Side-chain substitutions in a nanobody directed at RidA

The target was the enamine deaminase RidA from Pseudomonadota. The site considered here comprised a helical surface together with neighbouring loops and strands.

The target sequence was: MKKPIIPEEFKHYFDDWHFSPAIESDGTVYLSGVTAARKDKQISTNPEEQFHDAFYKLGVYLNAAGLTYDDILEMTTFHIDLKKHIDVFSKVKDEYVKKPFPAWSAIGVSEFIPLNALVEMRVVARR

The starting nanobody (VHH) sequence was: QWQLVESGGGLVQAGGSLRLSCTASGFIFSESVMGWYRQTAGNEREWVAAIYPTGSTFYADSVKGRFTISRDNAKNTVYLQMNSLKPEDTAVYYCAASVGLPGPGRSPRRYWGQGTPVTVSS

Computed backbone of the complex, before any changes:
């Protein structure tokens, strides 16, 4: 049986956009794509600051399931201007994601729905 | 600052029952997802059960139908009722919570109890 995981700050995704921030099934937690977008806050145009904000939001999703960054099994990250930003993104990622490292794919894309978003992270975690 | 204290482990014959308790302090228990994990010698810790603030529960396949997780928010306590115990359930059982939000200089922290040993004899 699946359970929606809906951090209070992001309840509008469920109520208005009709998707769950995360879903748990049998101890595996599947996260929707995470950008730096937050209610009532503009996404920072400074890449390093934005990447920290995105990892903060990822942490909020994980914490709502009682998990941490150490529980991540797989990450797919989508990037605007990937080659320009990947070194800064990797530096920021290393502050949150430690050994043993999850599976990771980083892919360039042309746009995201949120204005100014440079990254979206798709994560699968397990208890 | 944050503390989890487990109790209720011990020696029991196969087919028997035990009830584990874990009392929490130092964080907002009623807003936390609580879990039980177990570990046998030489193996990685294995997830057993989880319970959400809403009361929703999840179980590992190996314990479904035999174990029941519950919580009492007034007592800051999570329980694991273990029925129909098997020798394979022999392990050290750990209570766990992930508390704190990430932010500048902060990461969510996984808190563990010290563990309570459970031995199921044939």
């Amino acid at each position: 049986m699946k359970k929606p995981i809906i951090p209070e700050e992001f309840k509008h995704y469920f109520d208005d956009w009709h998707f769950s921030p995360a879903i748990e099934s049998d101890g595996t937690v599947y996260l929707s794509g995470v950008t730096a977008a937050r209610k009532d806050k503009q996404i920072s145009t400074n890449p390093e600051e934005q990447f920290h904000d995105a990892f903060y939001k990822l942490g909020v999703y994980l914490n709502a399931a009682g998990l941490t960054y150490d529980d991540i099994l797989e990450m797919t990250t989508f990037h605007i201007d990937l080659k320009k930003h990947i070194d800064v993104f990797s530096k920021v990622k290393d502050e949150y994601v430690k050994k043993p490292f999850p599976a990771w794919s980083a892919i360039g894309v042309s746009e995201f729905i949120p204005l100014n978003a440079l990254v979206e992270m798709r994560v699968v975690a397990r208890r | 600052q944050w503390q989890l204290v487990e109790s209720g482990g011990g020696l029991v014959q196969a087919g028997g029952s035990l009830r584990l308790s874990c009392t929490a302090s130092g964080f907002i228990f009623s807003e936390s997802v609580m879990g039980w994990y177990r570990q046998t010698a030489g193996n990685e810790r294995e997830w057993v059960a989880a319970i959400y603030p809403t009361g929703s529960t999840f179980y590992a396949d190996s314990v479904k139908g035999r174990f029941t997780i519950s919580r009492d928010n007034a007592k800051n306590t999570v329980y694991l009722q273990m029925n129909s115990l098997k020798p394979e359930d022999t392990a050290v059982y750990y209570c766990a919570a992930s508390v704190g939000l990430p932010g500048p200089g902060r990461s969510p922290r996984r808190y563990w109890g010290q563990g309570t040993p459970v031995t199921v004899s044939s």

All structures and effects were computed, and none was confirmed by experiment. Residues were numbered sequentially along each chain, without an antibody numbering scheme. Every substitution was made in the binder, and each variant was built on and compared with the reference, the best design up to that point.

Leu101Gly, in CDR3, came out behind the starting design in the prediction. Neither could be placed reliably on the target, so no contact could explain the cost of removing this side chain.

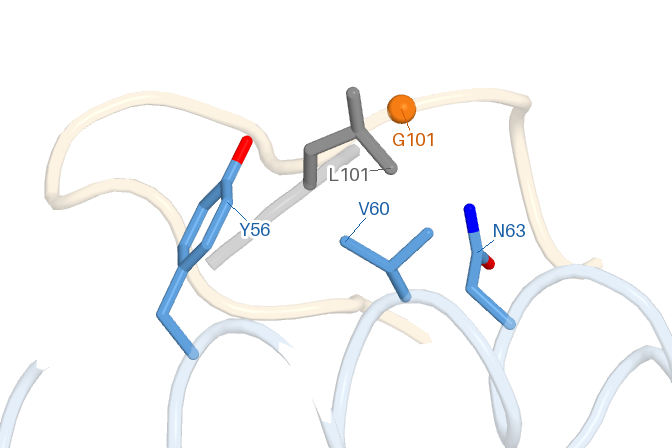
Leu101Gly is shown near target Tyr56, Val60 and Asn63, with the old side chain gray, the new one orange and target residues blue. Dashes in these pictures mark polar contacts in a single prediction; the discussion ignores those that don't recur across predictions.

Val33Ser, in CDR1, also fell behind. A small hydrophobic side chain became polar, but the geometry remained too uncertain to interpret.

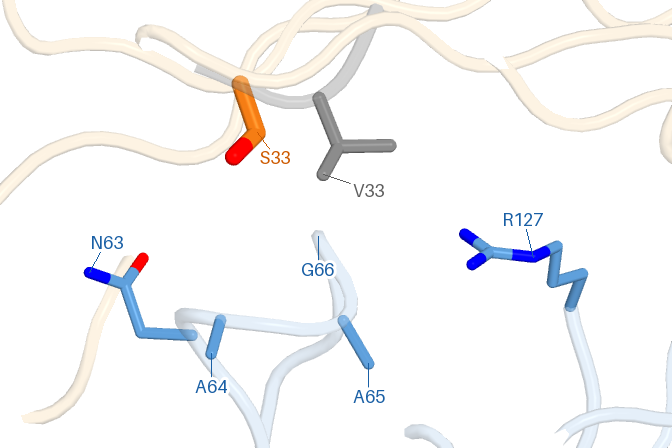
Val33Ser is shown with target Asn63, Ala64, Ala65, Gly66 and Arg127.

The prediction put Tyr52Lys, in CDR2, behind the start. Exchanging an aromatic ring for a flexible cation again left no dependable arrangement from which to read a cause.

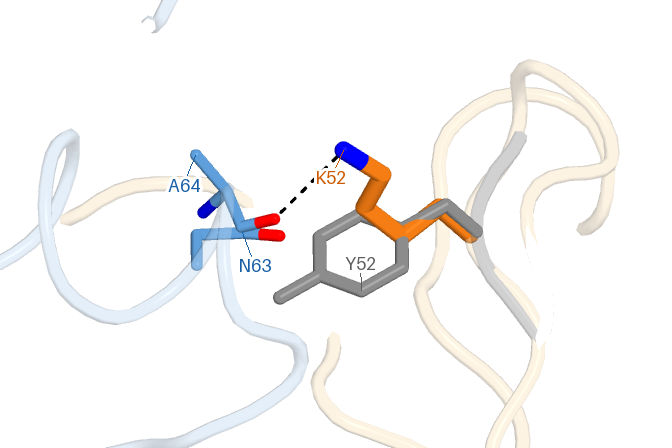
Tyr52Lys is shown near target Asn63 and Ala64, with the old binder superimposed on the new pose.

Ser56Asp, in CDR2, came out ahead and became the reference. The nanobody now had a well-defined placement, in which Asp56 lay against Lys3 on a target strand and formed a salt bridge with it. The added negative charge plausibly helped to fix the orientation.

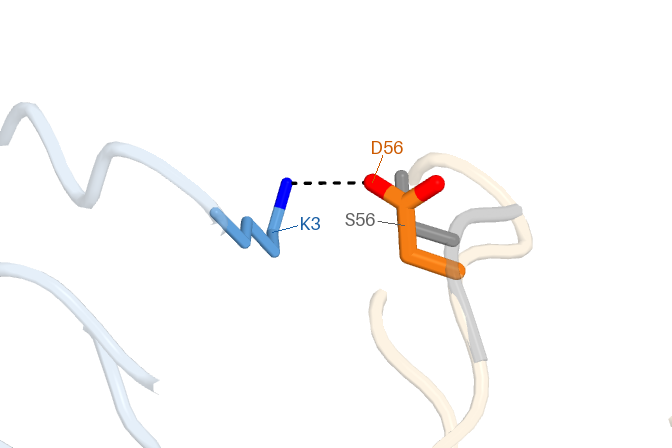
Ser56Asp is shown beside target Lys3.

Repeated on this background, Tyr52Lys came out far behind. The tyrosine had rested against target Lys3, Ile5, Glu24 and Ala65 and hydrogen-bonded to Glu24 and Arg127, whereas with lysine the placement became uncertain again. Lysine presumably could replace neither the broad ring nor a hydroxyl able both to donate and to accept hydrogen bonds.

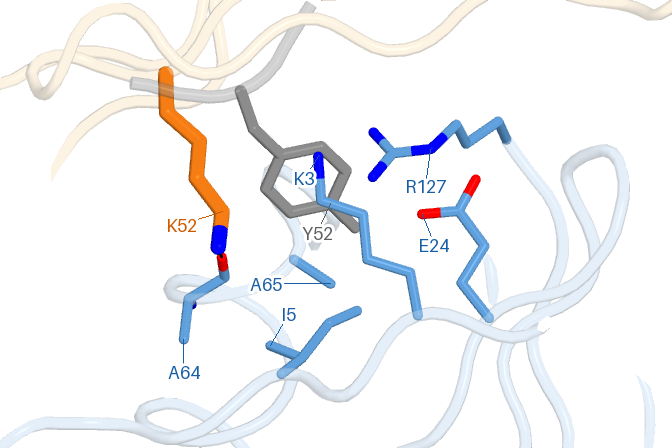
Tyr52Lys is shown among target Lys3, Ile5, Glu24, Ala65 and Arg127.

Gly100Leu, in CDR3, moved far ahead in the prediction and was retained. Glycine had only grazed target Asn63, while leucine lay against both Val60 and Asn63 on the helix and made a backbone hydrogen bond to the latter. Binder Ser98 also gained a hydrogen bond to Asn63. Covering nonpolar surface and restraining a flexible loop may both have contributed.

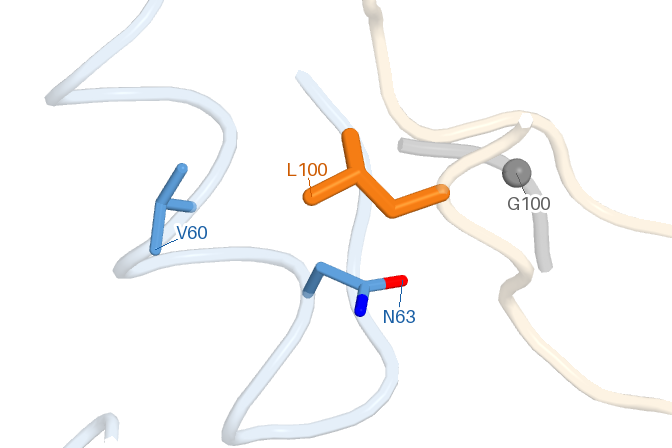
Gly100Leu is shown with target Val60 and Asn63.

Thr54Val, in CDR2, came out about level and was not kept. Threonine's hydrogen bond to target Lys3 gave way to a marginal contact from valine, suggesting that this bond contributed little.

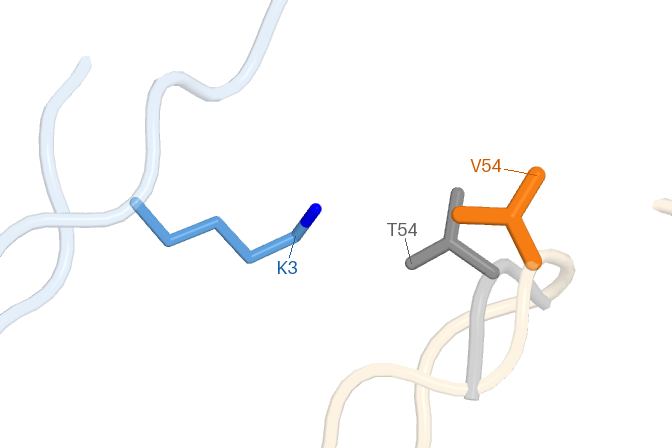
Thr54Val is shown beside target Lys3.

Leu100Ile made little difference, and leucine stayed. Isoleucine preserved the packing against target Val60 and Asn63 without the backbone hydrogen bond, so hydrophobic bulk seemed to matter more than that bond.

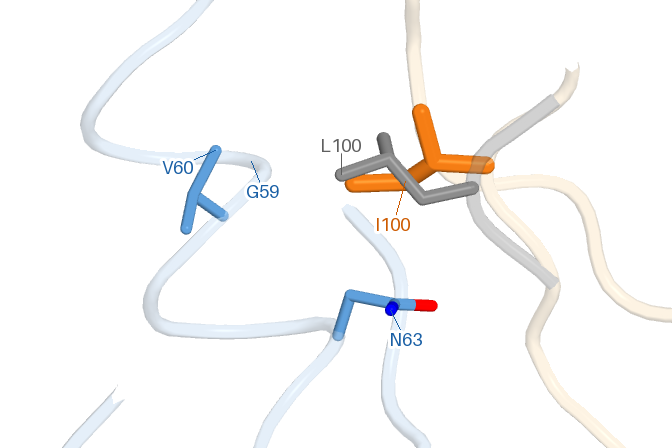
Leu100Ile is shown with target Gly59, Val60 and Asn63.

With Asp56Tyr, the design dropped far behind. The ring still lay against target Lys3, but the salt bridge disappeared, as did the hydrogen bond from binder Thr54. Contact with the lysine was apparently a poor replacement for pairing with its charge.

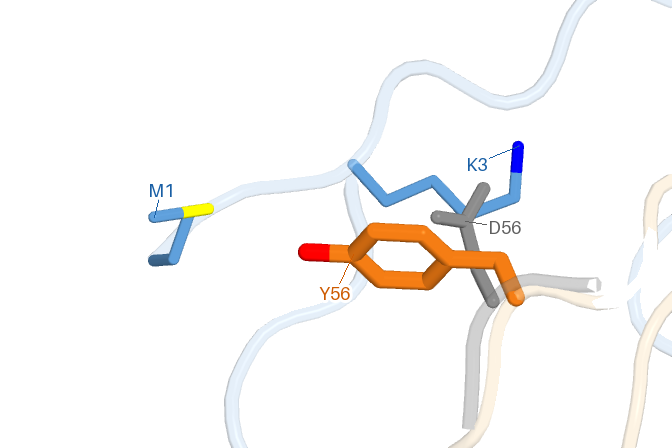
Asp56Tyr is shown with target Met1 and Lys3.

Thr54Asp came out ahead in the prediction and was carried forward. The hydrogen bond to target Lys3 became a salt bridge, which seemed to outweigh the loss of packing between binder Tyr52 and target Glu24. Since valine had changed little here, charge was the likely source of the gain.

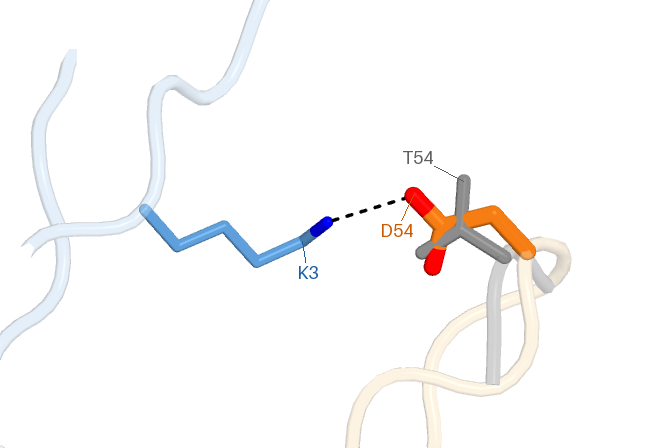
Thr54Asp is shown beside target Lys3.

Val33Arg finished far behind the reference. Valine had sat against target Ala65 and Gly66, whereas the arginine variant could not be positioned reliably. A close approach to such small residues probably left little room for a long, charged side chain.

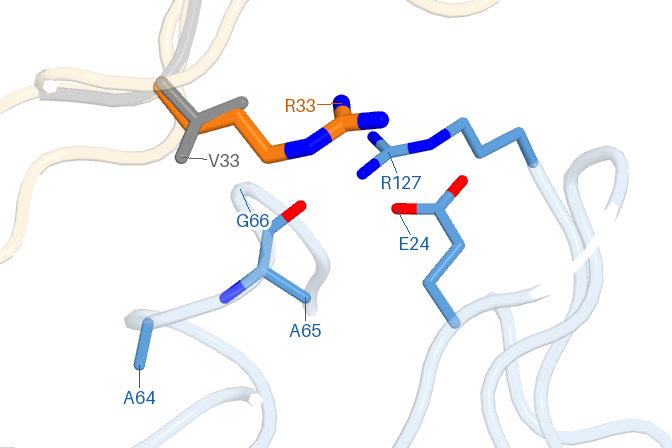
Val33Arg is shown near target Glu24, Ala65, Gly66 and Arg127, with the variant superimposed on the earlier design's pose.

Phe58Val, in CDR2, finished roughly level and was not adopted. Phenylalanine had contacted target Lys3 and Glu24, whereas valine met Glu24 and Asp26. Binder Tyr52 regained its packing with Glu24 and binder Arg110 hydrogen-bonded to the backbone of target Gly66, while binder Ser107 lost its packing with target Tyr69. These changes may have offset one another.

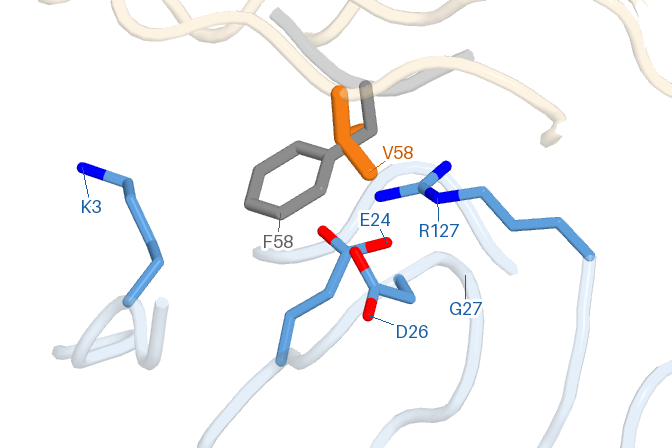
Phe58Val is shown among target Lys3, Glu24, Asp26, Gly27 and Arg127.

Ser98Thr and Ser107Gly, introduced together in CDR3, came out ahead, and both entered the reference. Thr98 kept the hydrogen bond to target Asn63 and the packing against Gly66 and Leu67, but lacked serine's bond to the Leu67 backbone. Gly107 only brushed target Tyr69, against which serine had rested. Elsewhere in the loop, Leu100 reached target Tyr56, Pro104 met target His52, and the Gly105 backbone hydrogen-bonded to target Tyr96. The loop may have settled more fully onto the helices, although neither substitution could be credited alone.

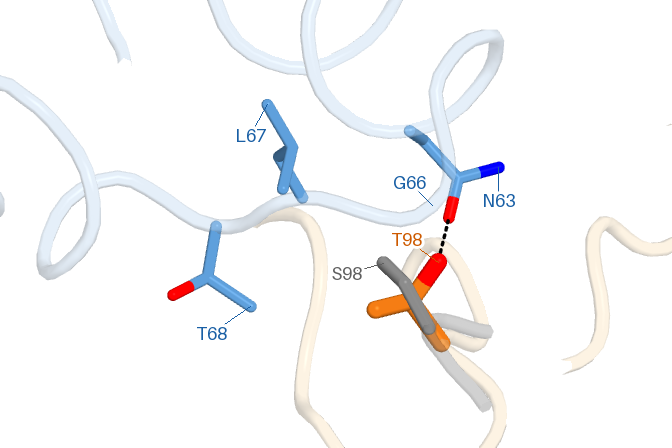
Ser98Thr is shown with target Asn63, Gly66, Leu67 and Thr68.

The combination of Asp54Thr and Phe58Tyr fell behind. Thr54 made no persistent target contact in place of the salt bridge to Lys3, while Tyr58 lay against target Lys3 and Glu24 as phenylalanine had. The earlier comparison at position 54 pointed to the lost charge, though an effect of the new tyrosine hydroxyl could not be excluded.

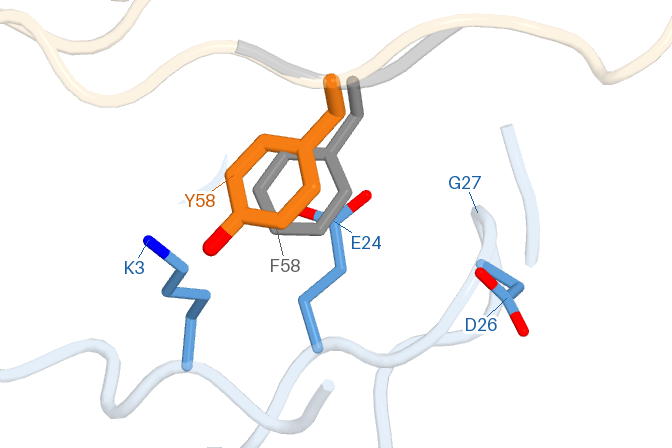
Phe58Tyr is shown with target Lys3, Glu24, Asp26 and Gly27.

Tyr52Gln with Pro108Ile came out behind in the prediction. Glutamine exchanged the tyrosine's packing and hydrogen bonds for a bond to the backbone of target Ala64. In CDR3, Ile108 kept proline's contacts with target Gly59, Asn63, Thr68 and Tyr69, trading Leu67 for Leu62. The salt bridges from binder Asp54 to target Lys3 and from binder Lys64 to target Asp26 were lost, and binder Asp61 approached the like-charged Asp26. The pattern suggested disruption around CDR2, but did not separate the two substitutions.

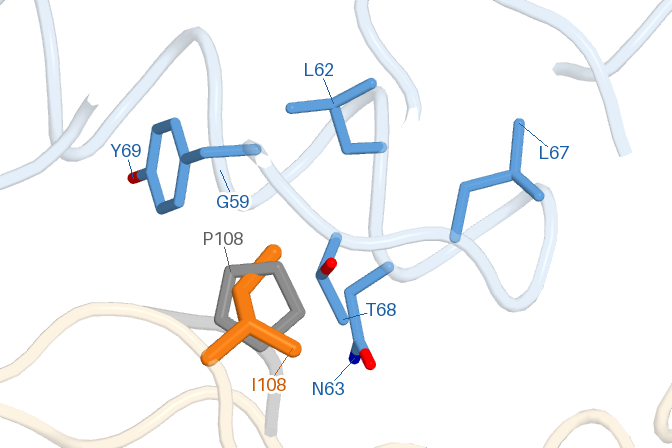
Pro108Ile is shown among target Gly59, Leu62, Asn63, Leu67, Thr68 and Tyr69.

Pro104Arg, in CDR3, came out about even, and proline stayed. Both residues lay against target His52, suggesting that this contact tolerated quite different side chains.

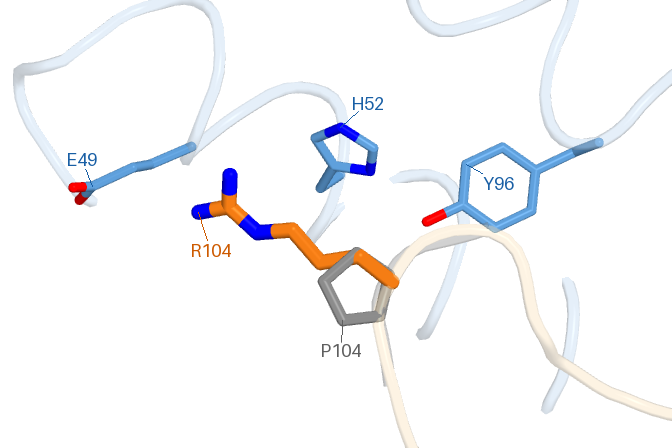
Pro104Arg is shown with target Glu49, His52 and Tyr96.

Pairing Val33Thr with Tyr52Asn left the design behind. Thr33 retained valine's packing against target Ala65 and Gly66 and added a hydrogen bond to the Ala64 backbone, but Asn52 merely skimmed Ala64. Binder Asp54 again lost its salt bridge, and binder Asp61 again neared target Asp26. Removal of the tyrosine was a plausible but unisolated cause.

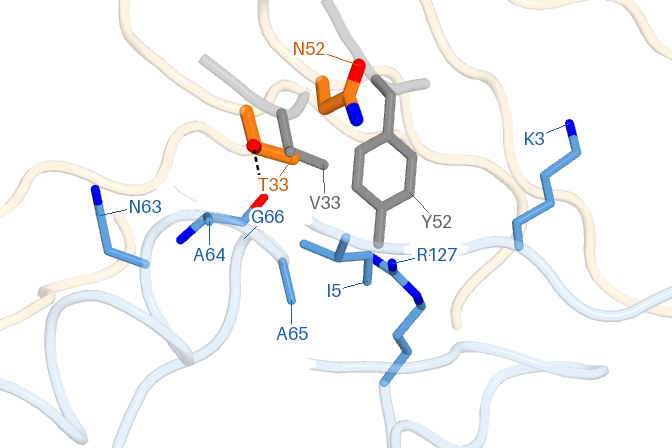
Val33Thr and Tyr52Asn are shown with target Lys3, Ile5, Ala64, Ala65, Gly66 and Arg127.

Arg109Ser, in CDR3, left the prediction essentially unchanged and was not kept. Both side chains only grazed target Thr68, and the accompanying loss of packing between binder Pro104 and target His52 had no evident cost.

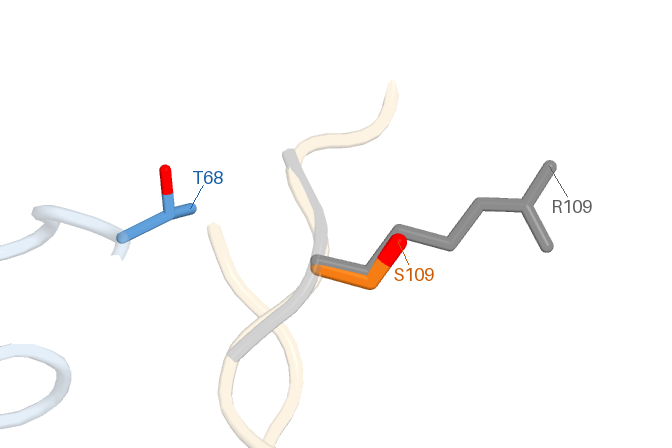
Arg109Ser is shown beside target Thr68.

The best design combined Thr54Asp, Ser56Asp, Ser98Thr, Gly100Leu and Ser107Gly. It came out far ahead of the start, with a confidently predicted interface.

Its sequence was: QWQLVESGGGLVQAGGSLRLSCTASGFIFSESVMGWYRQTAGNEREWVAAIYPDGDTFYADSVKGRFTISRDNAKNTVYLQMNSLKPEDTAVYYCAATVLLPGPGRGPRRYWGQGTPVTVSS

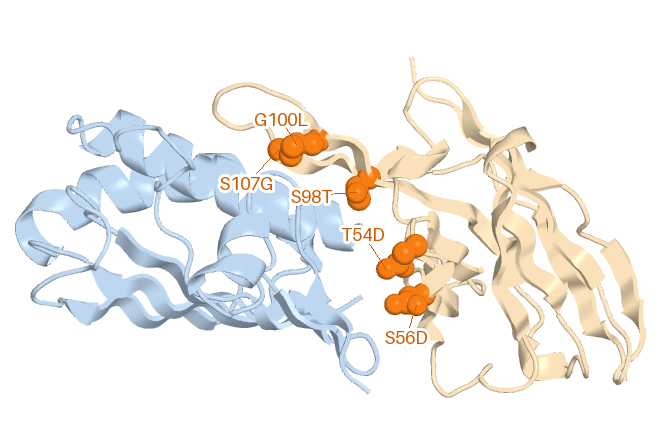
The final complex is shown with the target pale blue, the binder pale orange and the side chains that differ from the start as orange spheres.

In CDR2, the predictions favoured aspartates at positions 54 and 56 to pair with target Lys3, and tyrosine at 52 to cover target Ile5 and Ala65 while hydrogen-bonding to Glu24 and Arg127. In CDR3, they favoured a bulky aliphatic residue at 100, leucine or isoleucine, against the helix bearing target Asn63, along with the Thr98 and Gly107 pair. A compact hydrophobic valine suited position 33. Binder Trp47 and Pro108 supplied further packing, and binder Lys64 and Arg110 formed salt bridges with target Asp26 and Asp71 respectively, although none was tested alone. Binder positions 58, 104 and 109 tolerated the single substitutions tried. The changes to avoid, by these predictions, were replacing Tyr52, removing either negative charge facing target Lys3, placing serine or arginine at 33, and having glycine at 100 or, less certainly, at 101.